# Side-chain substitutions in a minibinder against sigma-70

## The starting design

The starting design is an 84-residue minibinder whose two helices, joined by a long loop, lie across RNA polymerase subunit sigma-70 from Bacteroidota, or possibly one domain of it.

Target sequence: MHSKKKFIQYIKENEGIIYKTSRIYSNNTEDQKDVYQEIVYQLWKSYPSFKSNSKISTWMYRVALNTAISYLKKEKRKGTRVSIDNFLLNKIDQVDAVMEERITLLYAHIKKLSIVEKGIILLHLEGKNYDEIAAITGFTNTNIGTRLGRIKQKLKSQIKK

Starting binder: QALSSSATARLTRYAREDLRNLKRLYLNIAYGIDDDDDFGGDADDDDDANGNSFPIKVDVDVGDKDDPAYREALDIPDTLLFTN

The predicted pose of the binder on its target:
């Protein structure tokens, strides 16, 4: 049964997926709000078609990632400036100032990764293993391992120190 | 302001999760992999054709704000961080 009440429960339990996807694929708070709302819309629209043969979180990541990518392609053909000012680090009691700066720089480089690379690193940050990332993205387990290694090496060269 | 105290608490929680995960990633890439690591040999063998999308596709029609379902999704109260 695909009731509105059940959908709301799923959204509440998995709101982090929607938030974090919208943040990595957006350039500022206004874009993040638009991407977030678009993801919720696409989840609601496709919810009647969700088949219980996969985990709800797997389905939600698939919809969220594809929605965010489609949003970027449609809105940002060219000329959109990248901004890093929508990172929420300022609102948290945190690690020492040096580590905070390094994490901020790391995230700025993550935001410059390709569309596919952003999705893979997001899922890795969320603790997904290679098989889970493969199931969400459609790449093979081996290919995910290769791609994630390349992403990490790229990021390492960019943070140098 | 538009944010409820519940929404603010949830945003703070997600931001803390992101910070922890980013710190773990930072430590892994700064100290956990070699500068000379060669991941998968020839990178060009694999997937340049897939650089713009994932192999699994979900059919989405982005930007159709005139769809009645769009308004229905926005009227789901207390489940959204960014409500109007």
């Amino acid at each position: 049964m695909h009731s509105k009440k059940k959908f709301i429960q799923y959204i509440k339990e998995n709101e982090g997926i929607i938030y974090k996807t919208s943040r990595i694929y957006s350039n500022n708070t206004e874009d993040q709000k638009d991407v977030y709302q678009e993801i919720v819309y696409q989840l609601w629209k496709s919810y009647p078609s969700f088949k219980s043969n996969s985990k709800i979180s797997t389905w939600m990541y698939r919809v969220a990632l594809n929605t965010a990518i489609s949003y970027l392609k449609k809105e940002k053909r060219k000329g959109t400036r990248v901004s890093i000012d929508n990172f929420l680090l300022n609102k948290i009691d945190q690690v020492d100032a040096v580590m905070e700066e390094r994490i901020t720089l790391l995230y700025a480089h993550i935001k410059k990764l390709s569309i596919v690379e952003k999705g893979i690193i997001l899922l890795h940050l969320e603790g997904k293993n290679y098989d889970e990332i493969a199931a969400i993205t459609g790449f093979t387990n081996t290919n995910i391992g290769t791609r994630l290694g390349r992403i990490k090496q790229k990021l390492k060269s960019q943070i140098k120190k | 302001q538009a944010l409820s105290s519940s929404a603010t608490a949830r945003l703070t929680r997600y931001a803390r999760e992101d910070l922890r995960n980013l710190k773990r990633l930072y430590l892994n890439i700064a100290y956990g992999i070699d500068d000379d690591d060669d991941f998968g040999g020839d990178a060009d063998d694999d997937d340049d054709a897939n650089g713009n999308s994932f192999p699994i596709k979900v059919d989405v029609d982005v930007g159709d704000k005139d769809d009645p379902a769009y308004r229905e999704a926005l009227d789901i109260p207390d489940t959204l961080l960014f409500t109007n």

All structures and outcomes here are computed predictions, untested by experiment.

Binder helix 1 runs from target Y19 to a hydrophobic patch around target L106 and L125. The loop threads past target F139 and R62, and helix 2 rests on target Y36, Y41 and W44. Each trial modifies the best design so far, the incumbent, which stays unless beaten. Residues not marked as the target's belong to the binder.

## Trial 1: D18T

D18, in helix 1, forms a salt bridge with target K20 but sits near the like-charged target E126. The D18T variant is predicted to bind on par with the incumbent. Threonine only grazes target K20; losing an attraction and a repulsion together may even out.

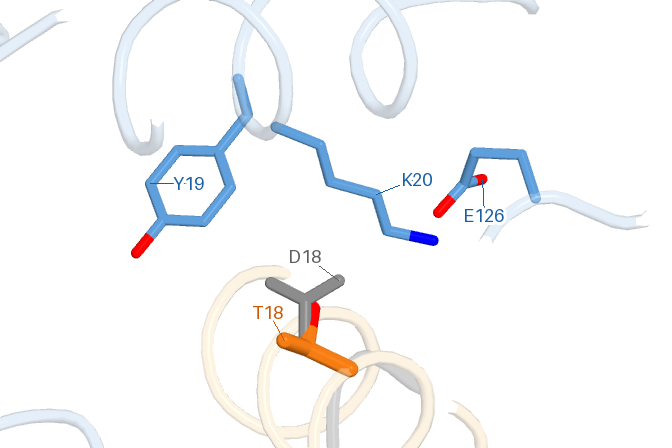
D18T beside target Y19, K20 and E126, with the old side chain gray, the new one orange and target residues blue. Each close-up shows one of several predicted models, with close polar atoms joined by dashes; some don't hold up in repeat predictions, and the text doesn't count them.

## Trial 2: K23R

K23, in helix 1, lies against target I103. In this binder, K23R does not alter predicted binding. Arginine also reaches target M99, but probably offers much the same aliphatic stem and charge.

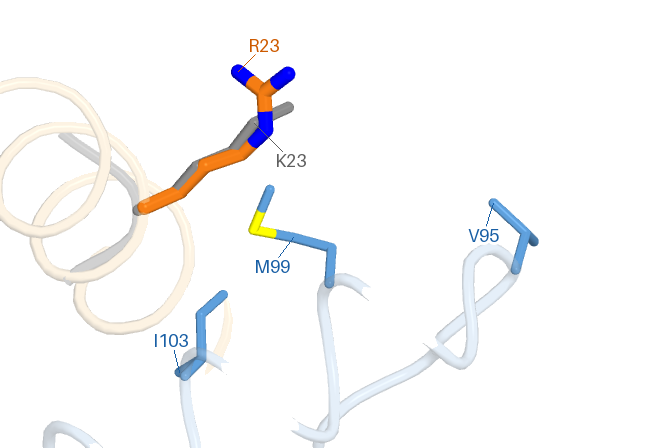
K23R with target V95, M99 and I103.

## Trial 3: D67E

Loop residue D67 packs against and hydrogen-bonds to target Y41, and pairs with target K45. At first look, D67E seems neutral for computed binding. The longer glutamate holds no lasting contact, but gains elsewhere, including a salt bridge from K65 to target D34, may compensate.

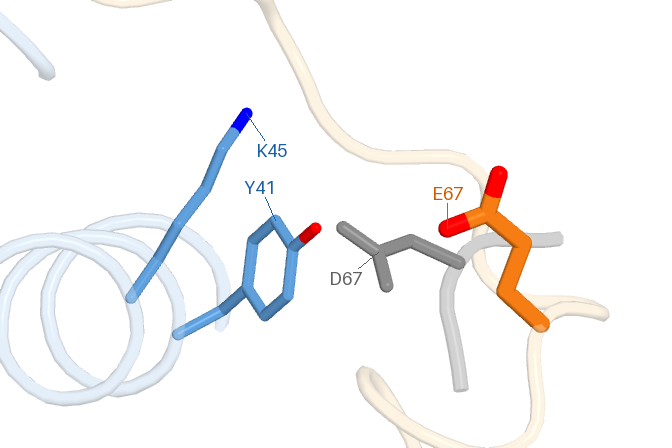
D67E with target Y41 and K45.

## Trial 4: D18L

Leucine replaces the aspartate that bridges to target K20. With D18L, predicted affinity stays put. Leucine meets target Y107, plausibly trading electrostatics for hydrophobic contact, while F82 leaves target Y19.

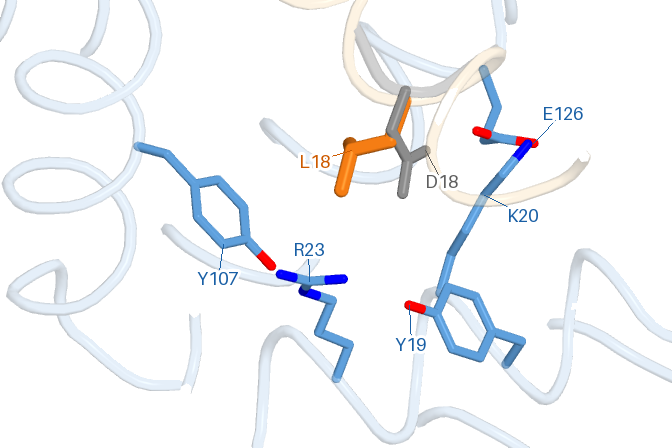
D18L with target K20, R23, Y107 and E126.

## Trial 5: L74I

L74, in helix 2, just brushes target Q37. The L74I variant is expected to match the incumbent's binding. Isoleucine makes no steady contact, but there was apparently little to lose.

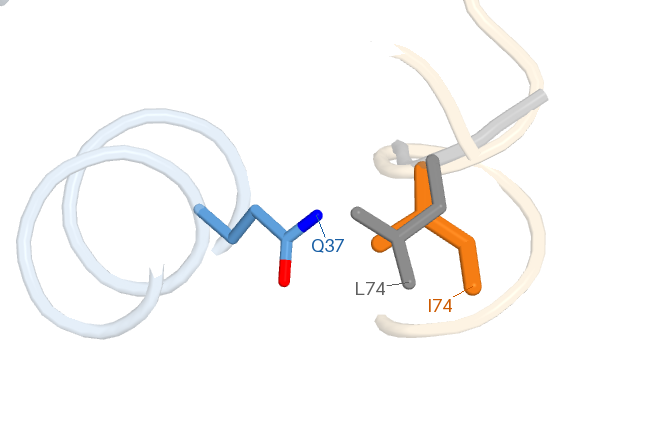
L74I with target Q37.

## Trial 6: L11R

L11, in helix 1, rests on target Y19. L11R leaves modelled binding unchanged. Arginine lies on the same ring, its long stem presumably standing in for leucine.

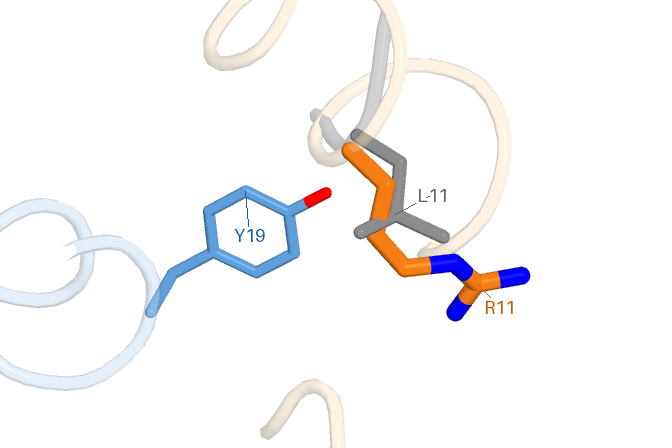
L11R with target Y19.

## Trial 7: D18H + V62Y

D18 pairs with target K20, while loop residue V62 touches target E38, S70 and Y71. Together, the substitutions appear neutral for predicted binding. H18 contacts target K20 and hydrogen-bonds to target Y107. Y62 lies against target E38, Y71 and K74 but lacks valine's backbone hydrogen bond to that lysine, so gains and losses may balance.

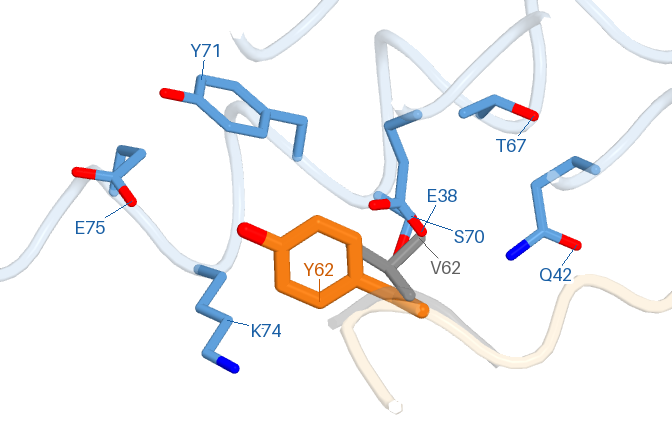
V62Y with target E38, S70, Y71 and K74.

## Trial 8: L19E + L25N

In helix 1, L19 skims target L89, I92 and I103, while L25 nestles against target L106, I121 and L125. With L19E + L25N, predicted affinity falls, and both are discarded.

E19 has no steady partner, N25 retains only target L125, and N28 and I29 lose target K152. A polar amide suits a hydrophobic patch poorly, making L25N the likelier cause, although neither substitution is tested alone.

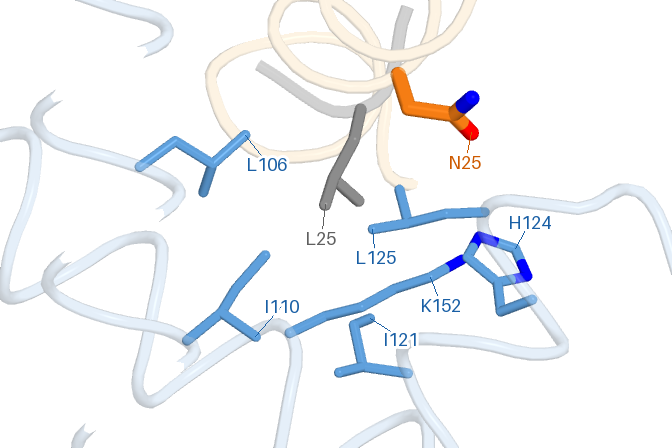
L25N with target L106, I121 and L125.

## Trial 9: I29V + D34G

I29, in helix 1, contacts target K152, L155, K156 and I159; loop residue D34 has no regular partner. This variant is predicted to bind about as well as the incumbent. The shorter valine keeps only the two lysines and glycine engages nothing, suggesting that isoleucine's full reach is dispensable.

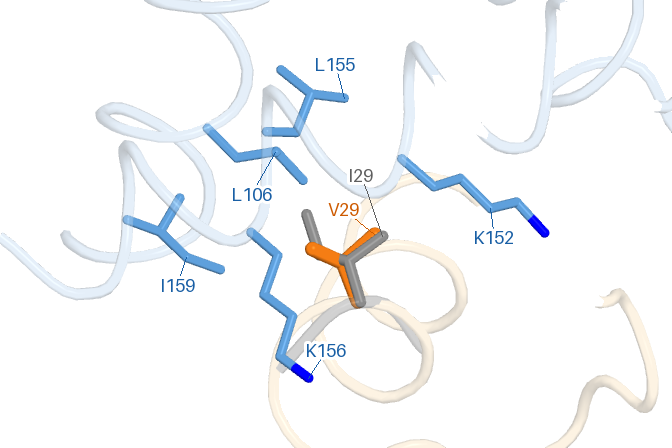
I29V with target K152, L155, K156 and I159.

## Trial 10: Y14I

Y14, in helix 1, covers target E15, G16 and Y19 and hydrogen-bonds to the glutamate. Y14I makes no real difference to computed binding. Isoleucine gives up that bond but covers the same residues plus target K20, so packing may matter more than the hydroxyl.

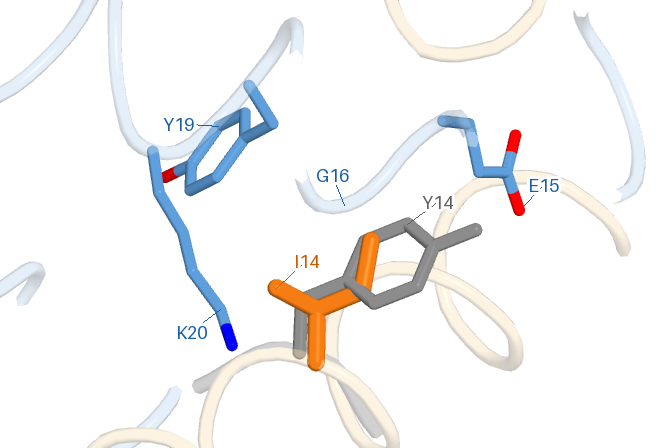
Y14I with target E15, G16, Y19 and K20.

## Trial 11: L11F + F82Y

L11 touches target Y19. F82, in helix 2, packs against target Y19, Q32, K33 and Y36, with a backbone hydrogen bond to target Q37. The pair seems to help predicted binding, and this variant becomes the incumbent.

F11 spans target Y19 and Y36, whereas Y82 only grazes target K33 and Q37. The pose shifts: Q1 and L3 reach target K33 and D75 pairs with target K4, while D18 loses its salt bridge. F11 may take over aromatic surface that residue 82 vacates, but the credit cannot be divided.

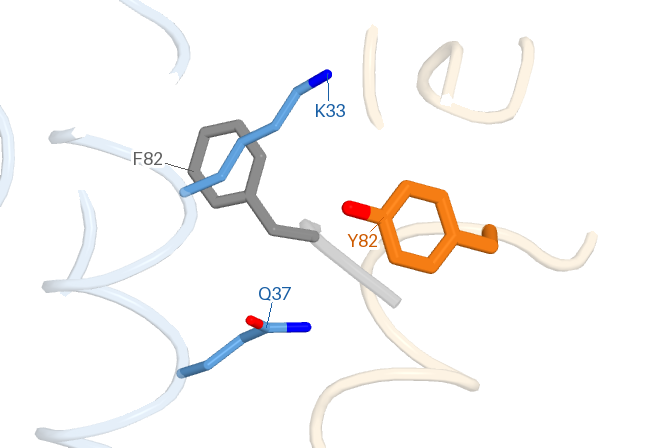
F82Y with target K33 and Q37, the old binder overlaid on the new pose.

## Trial 12: L80H

In the incumbent, L80 of helix 2 leans on target Y36. With L80H, affinity is expected to decrease, so leucine stays. Histidine finds no steady contact, P77 loses target Q37, and the D75 salt bridge breaks. Despite some new packing elsewhere, the more polar ring probably seats this helix less well.

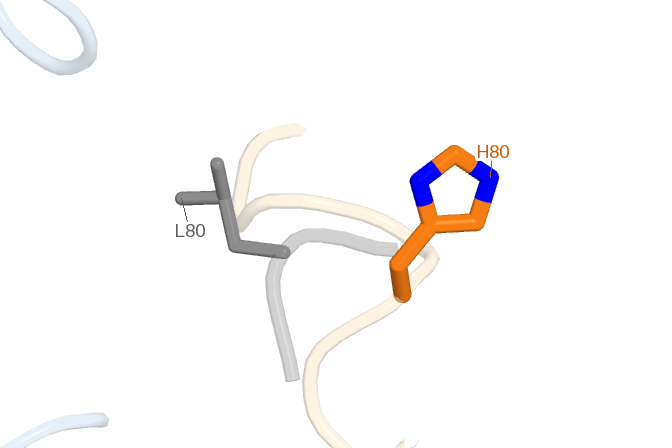
L80H, the old binder overlaid on the new pose, with no target residue near enough to draw.

## Trial 13: P77T

P77, in helix 2, contacts target Q37 and V40. The P77T variant is predicted to bind more strongly than the incumbent and replaces it.

Threonine packs against target Y36 and Q37 and hydrogen-bonds to the glutamine. Unlike proline, it has both a hydroxyl and a backbone NH, which may help it engage the target and steady the helix. Elsewhere, F11 gains target E15 and I33 gains target Q153 and K156, while Q1 and L3 release target K33.

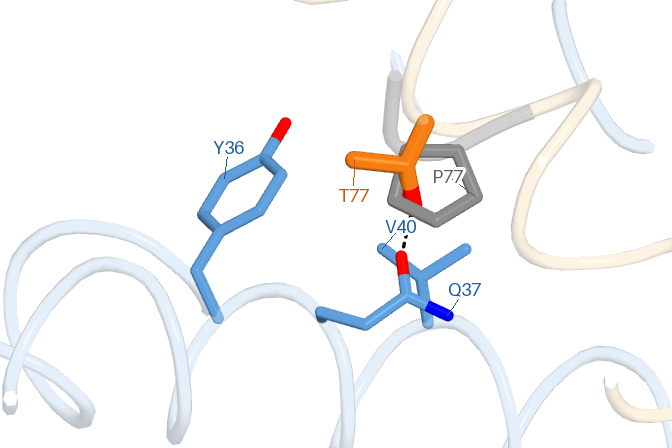
P77T with target Y36, Q37 and V40.

## Trial 14: A43T + L81I

Loop residue A43 now barely reaches target R150, and L81, in helix 2, rests on target Y36. A43T + L81I does not change predicted binding. Both new residues keep those contacts, so branching near the backbone seems tolerated.

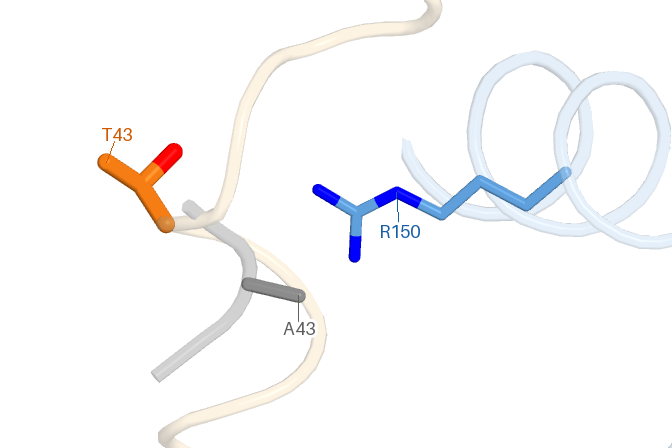
A43T with target R150.

## Trial 15: R20Y + D67N

R20, in helix 1, has no stable target contact; D67 engages target Y41 and K45. The combination looks neutral for modelled binding. Y20 stays unengaged, and N67 keeps its packing on target Y41 without the hydrogen bond or salt bridge. As with D67E, those polar links appear expendable.

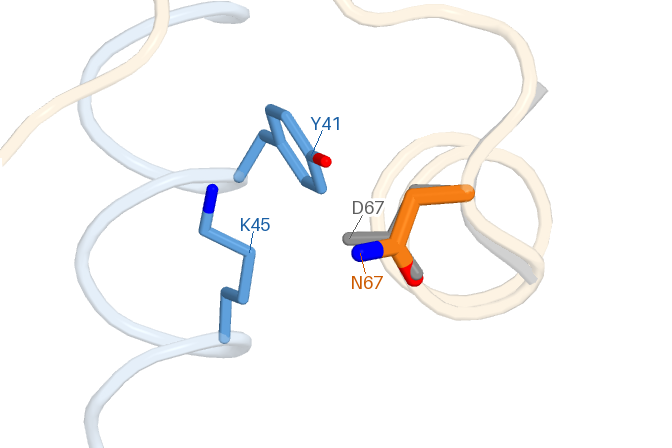
D67N with target Y41 and K45.

## Trial 16: A30S + Y70W

A30, in helix 1, skims target K156 and I159, and Y70, in helix 2, lies on target Y41. With both substituted, predicted affinity holds steady. Serine remains peripheral, while tryptophan adds target Q37; either aromatic ring seems sufficient to cover target Y41.

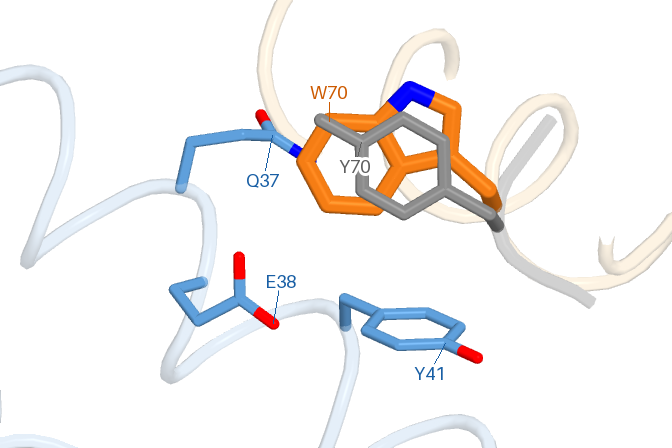
Y70W with target Q37, E38 and Y41.

## Trial 17: S53Q

Loop residue S53 lightly touches target K73, V116 and F139. The S53Q variant is expected to bind comparably to the incumbent. Glutamine's contacts are equally faint, so its extra length probably goes unused.

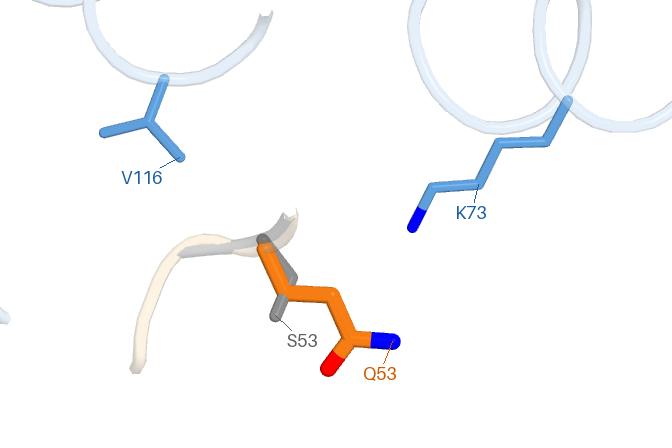
S53Q with target K73 and V116.

## Trial 18: F39H

Loop residue F39 packs against target G149, R150 and Q153, and its backbone hydrogen-bonds to the arginine. F39H leaves predicted binding about the same. Histidine has no steady contact and I33 also loses its hold, so the contacts do not explain this tolerance.

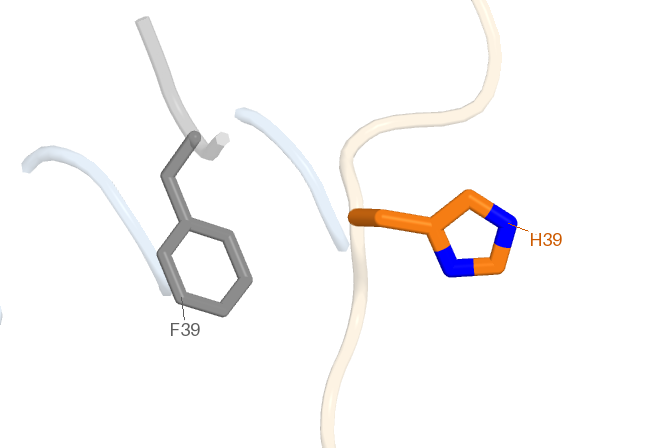
F39H, the old binder overlaid on the new pose, with no target residue near enough to draw.

## The resulting design

The best design carries L11F + P77T + F82Y. Its predicted binding is far better than the starting design's, and its interface is modelled with confidence.

Final binder: QALSSSATARFTRYAREDLRNLKRLYLNIAYGIDDDDDFGGDADDDDDANGNSFPIKVDVDVGDKDDPAYREALDITDTLLYTN

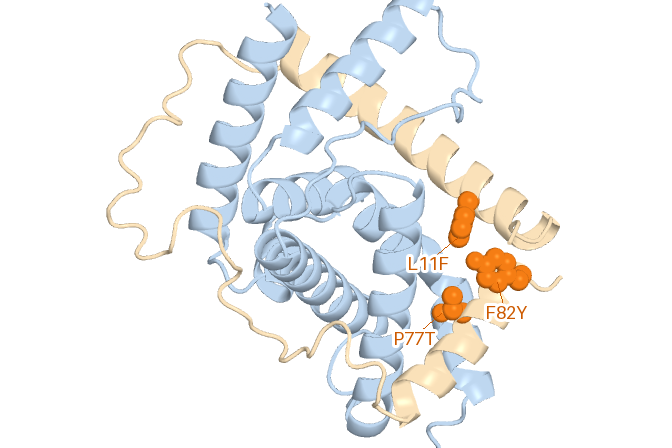
The final complex, with the target pale blue, the binder pale orange and the substituted side chains as orange spheres.

## What this target wants

The predictions favor phenylalanine at binder position 11, spanning target Y19 and Y36, together with tyrosine at 82. They also favor threonine at 77, hydrogen-bonding to target Q37, and leucine at 80, which finally rests on target I11 and K12.

L22, L25, Y26 and I29 cover the hydrophobic patch around target I103, L106, L125 and I159. F54, I56 and V58 hold the loop through nonpolar packing and backbone hydrogen bonds, though they are never varied. Position 14 accepts tyrosine or isoleucine, position 70 either aromatic tried, and the charges at 18 and 67 appear optional.

The predictions argue against polar replacements for packed leucines, specifically L80H and L25N combined with L19E, and show little reward for substituting peripheral residues such as S53.